Side-chain replacements in a minibinder against an SH2 domain-containing protein

The target is an SH2 domain-containing protein from Amniota.

Target sequence: MIRGRPDDLLNAHNNLSLPQRQHQRTPHAPAPSSLPTHYRAFRSCEWEVVERSLNILQASDFYWGPLSVSEAHAKLQQEPVGTYLVRDSSQGNCLFSVSVRMPAGPVSLRISFREGYFWLKDWFSDCVVRLLEMVVAGTQANPIHCDEMGGTPLVFSEPLCRNHRVVPKL

Starting binder sequence: SVERAYNKVAVLAKYVKILADERAGTLSPEQTQALQDEHNRESAEIERRKRALPDAGSPEALRRFFAFEVPVIRRLIERALAQ

Modelled complex:
């Protein structure tokens, strides 16, 4: 039960991610004429993207919600290299993070949201689940060299699913 | 589930905060303060309503809380866009 958790709105801070430069890759929704419809059309493009992606993510088994970075890393510590999970970001300017098991231990990467898309490195999608599918396929073909790991290749392979029970070793 | 419902509200509220902070970075110090004050007032109202909820295990109480939270979040977004 999360009733006692403080919401980000109650402790608002002045950290702001500036809008990125214009875009040739992403279309922008036109502004509607009425206030509720205008709001829905303009921010409905982005609002609906966030809400739809969150609904899909909540239905997935590898979204761990408000799991902390330390809890995520503890869960990944004994998993094979490339095992990953998605969680809410602890960063004030970022909705989600992905935590992944690297050879030297777990690391976390931010999933930014800008211009109607979620971004991880050079991959982007309007759906976090789809984004991770692209990252899995892409890093298996061409591993990312991540400065946080001293150039060690970053490869994503299998999600760590919630509610996973002990797997029989028979 | 109740946990999913609160998580959805938390993520969407954070999105509103990110939008407000982004707008504040493009505004004068006076405009930024006005948005922050409005955001703080609305956030305090949300928190007061959360504390006043009856038994949070009730699906009906959660549906009522969601109905309140969504309009407040929408109002914050509308103010950010009115600049």

Every structure and outcome here reflects how a prediction model sees the interface, and none comes from a lab measurement.

The first mutant is I73->L, in the binder's helix 3, where the isoleucine rests against target W47. It is predicted to bind more tightly and becomes the reference, the design that later mutants are built on and compared with. The binder shifts, and L73 still touches W47. Leucine branches farther from the backbone, which may fit the indole ring better.

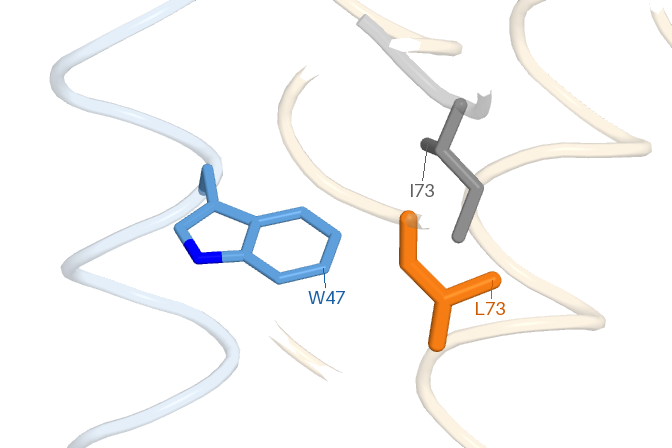
I73->L beside target W47, with the old side chain gray, the new one orange and the target's residues blue. These views use one predicted model apiece and draw its polar contacts as dashes; a bond that most other predictions lack is treated as absent in the text.

V11->M changes a helix 1 valine that sits against target L54 and F96. This mutant is expected to be a much weaker binder, so V11 stays. The model finds no reliable binding mode, perhaps because methionine is too long for this hydrophobic spot.

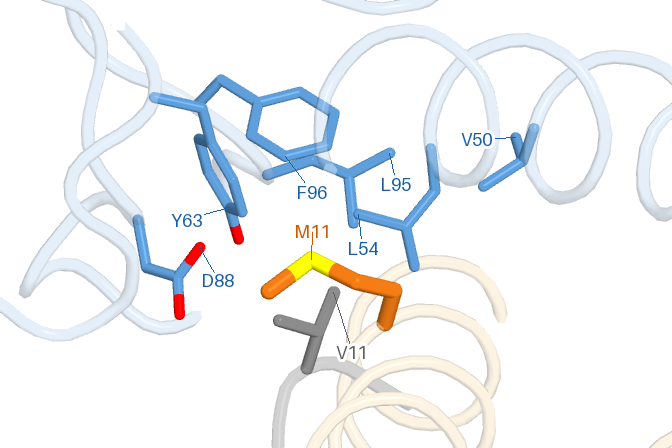
V11->M among target L54, Y63, L95 and F96.

V11->L tries leucine against the same two target residues. It too is expected to hurt badly, and the binder's placement is uncertain. Both replacements are hydrophobic and larger than valine, which suggests that space is the constraint.

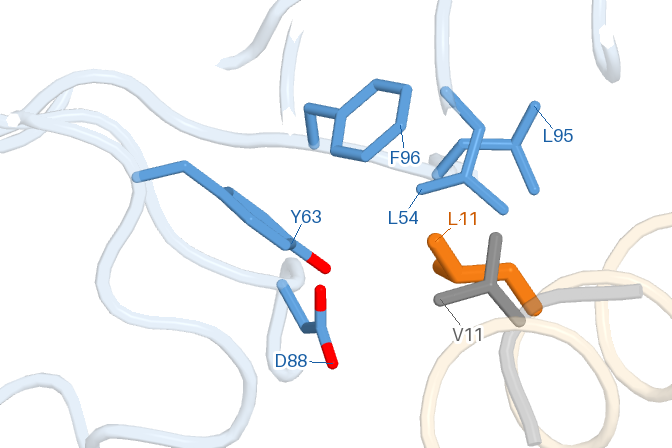
V11->L with target L54, Y63, D88 and F96.

Next door, L12->F replaces a leucine in contact with target W47. The result is a far poorer predicted binder. No dependable complex emerges, though a rigid phenyl ring could plausibly crowd the tryptophan.

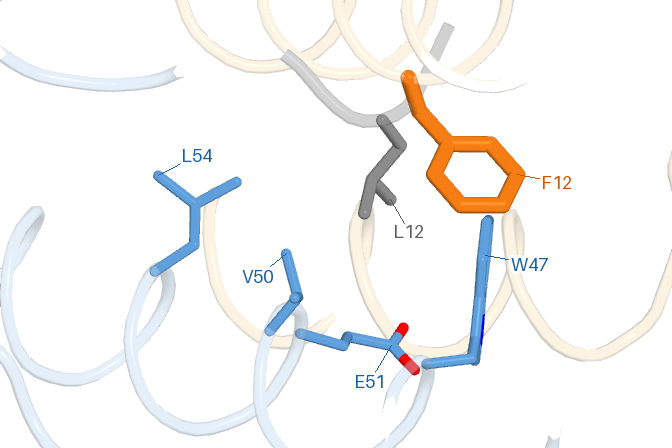
L12->F near target W47, V50, E51 and L54.

K14->M removes a helix 1 lysine that hydrogen bonds to the backbone of target S89, Q91 and C94 and lies along G92 and L95. The mutant is predicted to bind much more weakly, with no settled position on the target. Methionine has similar reach but lacks the ammonium group, so it probably cannot hold this loop's carbonyls.

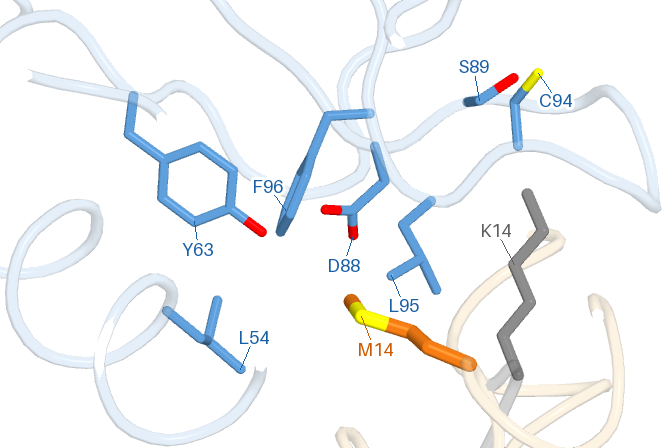
K14->M with target D88, S89, C94 and L95.

L12->V shortens the binder leucine that meets target W47. This is expected to hurt greatly, and the model cannot place the binder with confidence. Valine may fall short of the ring, and it also favors helices less. Taken with the phenylalanine result, this suggests that leucine's particular shape matters.

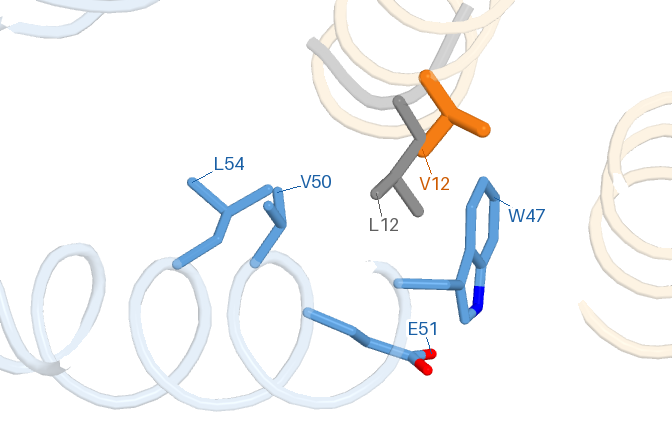
L12->V alongside target W47, V50, E51 and L54.

Farther along helix 1, E22->L replaces a glutamate that forms a salt bridge with target R43 in the reference. It is expected to be a much weaker binder. The bound arrangement is unclear, but leucine presumably gives up the charge pair without supplying anything equivalent.

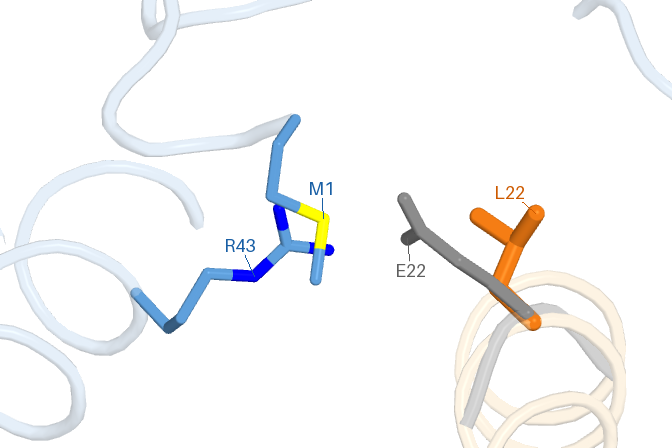
E22->L with target M1 and R43.

L73->Y puts an aromatic ring in place of the leucine touching target W47. The mutant is a poorer predicted binder, so L73 stays. Y73 only grazes W47, suggesting that the larger ring cannot settle where leucine does.

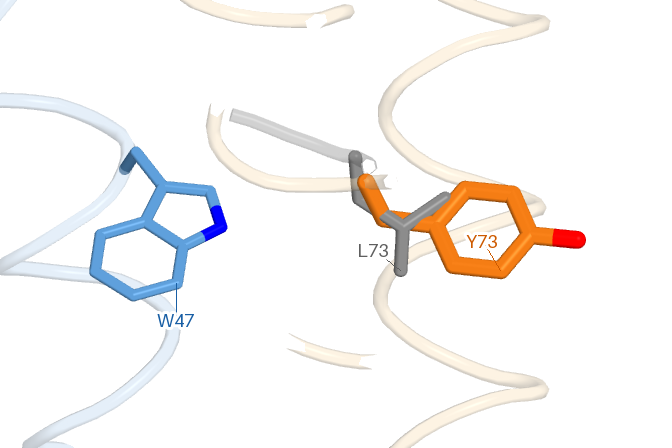
L73->Y next to target W47.

L73->A trims that same partner of target W47 to a methyl group. The design is predicted to bind far more weakly and has no convincing docked position. Alanine probably cannot reach the indole. Of the four residues seen here, the medium-sized aliphatic ones seem to cover it best.

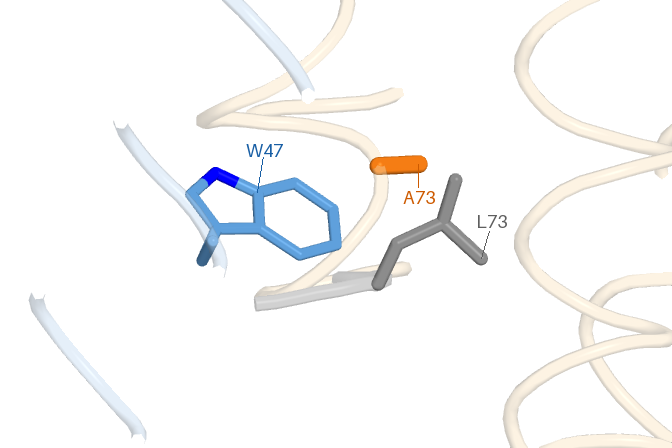
L73->A next to target W47.

N7->M/V11->Y changes two helix 1 residues. N7 hydrogen bonds to target Q58, Y63 and D88 and leans on Y63, while V11 meets target L54 and F96. Together the replacements are expected to hurt severely, and no trustworthy interface is modelled. Methionine cannot reproduce the amide's hydrogen bonds, and tyrosine likely overfills the valine's space, but the two effects cannot be separated.

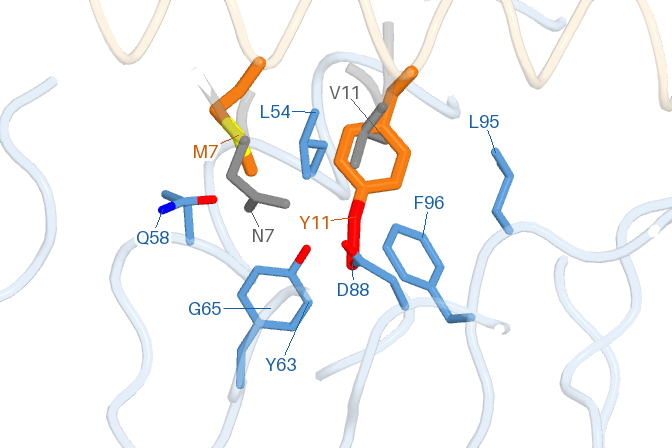
N7->M/V11->Y among target L54, Q58, Y63, D88 and F96.

K14->E/R74->Y replaces the lysine that holds the target's S89 to C94 loop, along with a helix 3 arginine that touches target W47 and pairs with E48. This is a much poorer predicted binder, with its placement unresolved. Glutamate cannot donate hydrogen bonds to carbonyls, and tyrosine cannot form the salt bridge. Given the K14->M result, losing the lysine may be enough, so the cost of changing R74 remains unknown.

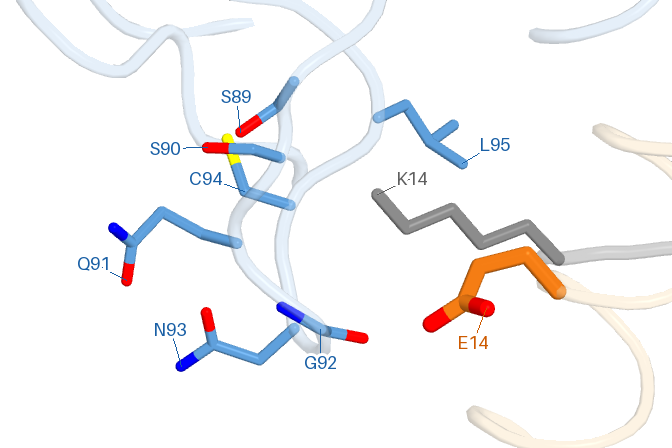
K14->E beside the target loop from S89 to L95.

I18->Y alters a helix 1 isoleucine nestled against target N93, C94 and L95. The mutant is predicted to bind much more weakly, so the reference still carries only I73->L. The model offers no firm complex, possibly because the loop leaves too little room for tyrosine.

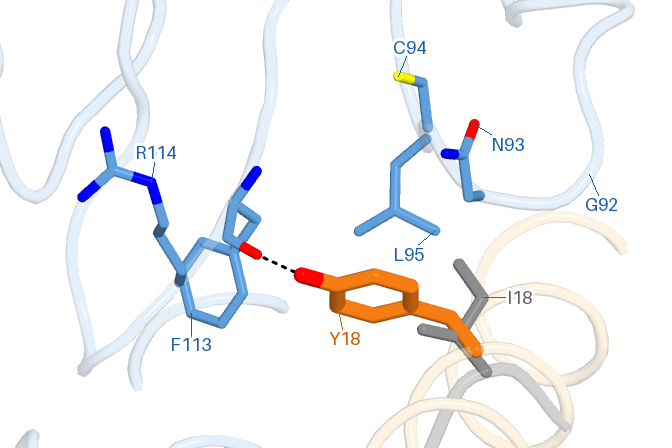
I18->Y with target N93, C94, L95 and F113.

E22->W/I77->W replaces the glutamate paired with target R43 and a helix 3 isoleucine touching target W47. It is expected to be a much stronger binder and becomes the reference. The binder shifts, with W22 lying against target H38, R40 and F42 and hydrogen bonding to the backbone of H38 and R40. W77 covers target S44, E46 and W47. Binder Y15, V16 and I18 gain contacts with target E46, W47 and F42 respectively, while binder L81 leaves R43. The two indoles probably extend the buried surface across the target's loop and adjoining helix, though this mutant alone cannot divide the credit.

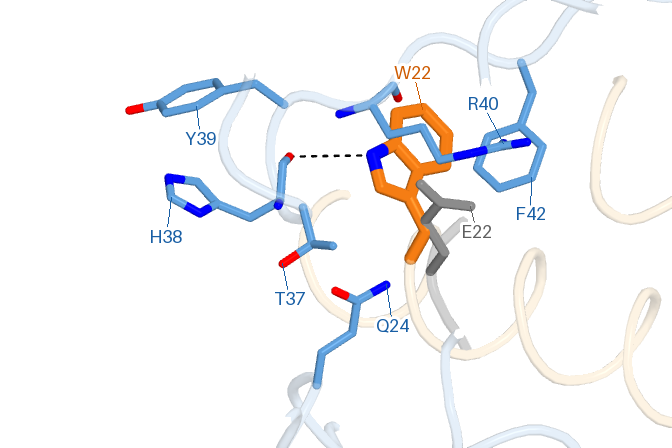
E22->W with target H38, Y39, R40 and F42.

W22->E keeps W77 but removes the ring contacting target H38, R40 and F42. The replacement is expected to hurt, so W22 stays. The salt bridge to target R43 returns and the binder moves. Its I18 and L19 leave target F42, V16 leaves W47, and I18 picks up C94. Tryptophan seems to offer more than the charge pair by combining a broad face with a hydrogen bond donor, both of which leucine lacked here.

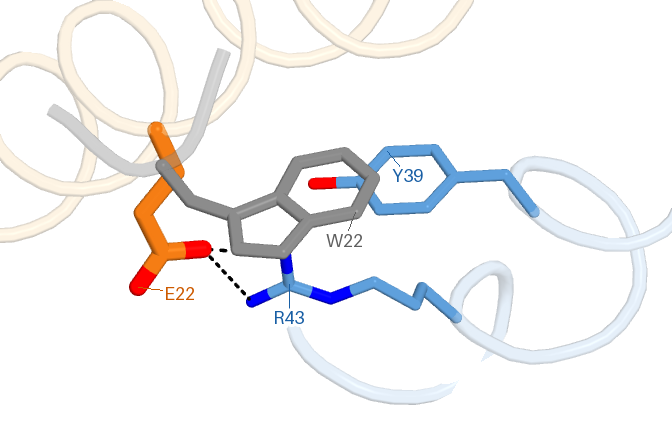
W22->E near target Y39 and R43.

W77->A keeps W22 and strips away the ring covering target S44, E46 and W47. The outcome is a far poorer predicted binder, and W77 is retained. A77 touches only W47. In the shifted complex, binder I18 and L19 lose target F42 and W22 loses its hydrogen bond to H38, although I18 gains C94 and L81 gains R43. The bulk of W77 likely both buries surface and helps position helix 1.

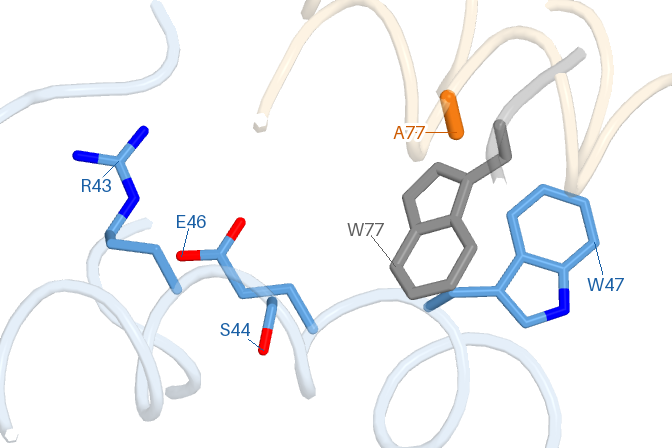
W77->A with target R43, S44, E46 and W47.

L62->I changes a helix 3 leucine that touches target L10, away from the main site. It is predicted to bind much more weakly, so L62 stays. I62 has no consistent target partner, and the binder moves. Its V16 loses target W47, I18 loses F42, and W22 loses the H38 hydrogen bond while gaining contact with Y39. Branching near the backbone might disturb how the binder's helices fit together, but the contacts do not establish that.

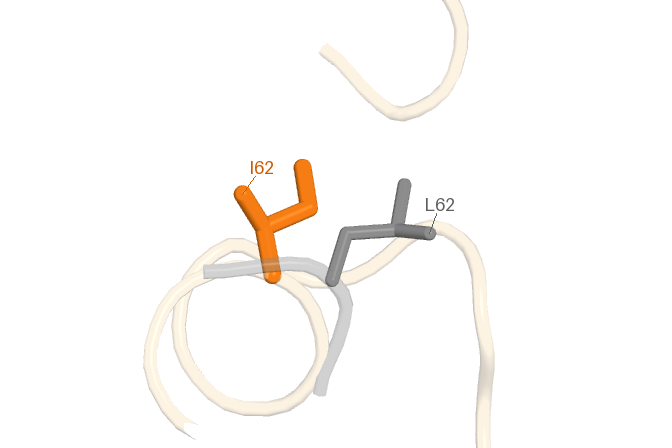
L62->I, with no target residue close enough to be drawn.

A20->I enlarges a helix 1 alanine that touches target L18. The replacement is expected to help, and this mutant becomes the reference. I20 makes no lasting contact with the target. The binder shifts, its I18 loses target F42, and W22 loses both its packing and its hydrogen bond with target H38. These contacts do not explain the gain.

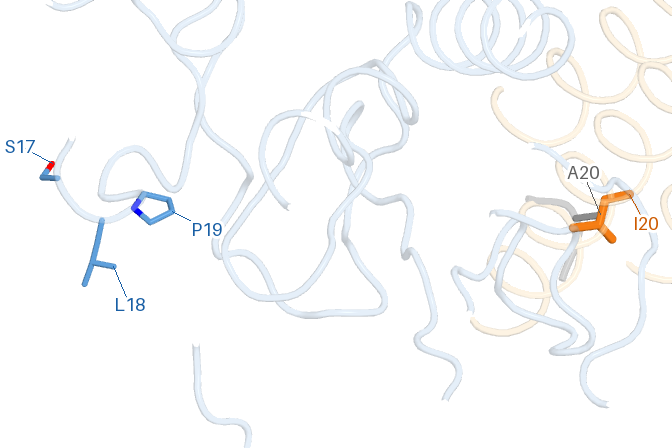
A20->I near target S17, L18 and P19.

The best design overall is A20->I/E22->W/I73->L/I77->W. It has a confidently modelled interface and is predicted to bind far more tightly than the start.

Final binder sequence: SVERAYNKVAVLAKYVKILIDWRAGTLSPEQTQALQDEHNRESAEIERRKRALPDAGSPEALRRFFAFEVPVLRRLWERALAQ

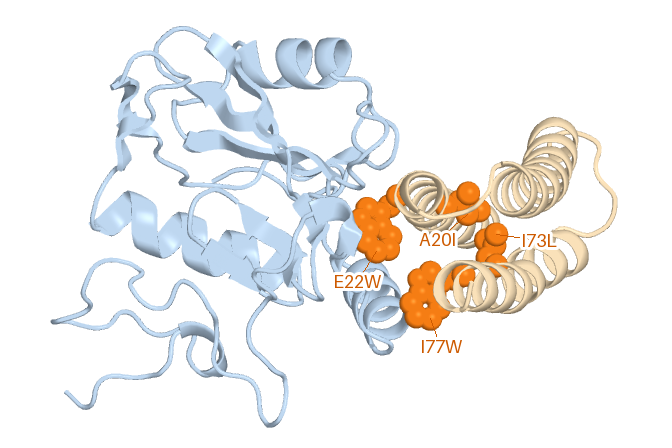
The whole final complex, with the target pale blue, the binder pale orange and the side chains that differ from the start as orange spheres.

The predictions favor a binder whose helix 1 combines polar anchors with closely fitted hydrophobic residues. N7 hydrogen bonds to target Q58, Y63 and D88, and K14 donates hydrogen bonds to the backbone of the S89 to C94 loop. A small valine suits position 11, leucine suits 12 and isoleucine suits 18. Binder R4, K8 and Y15 also make polar contacts, with target Q58, E51 and E46 respectively, although none was varied.

Target W47 is the hub, surrounded by binder L12, Y15, V16, R74 and W77. The predictions favor tryptophan at 77 beside it, and another at 22 against target R40 and F42. They also prefer leucine at 62 and 73 and isoleucine at 20, even though these lie outside the final design's steady contacts. They argue against enlarging 11, resizing 12, removing the lysine at 14, putting tyrosine at 18 or 73, and cutting 73 or 77 down to alanine.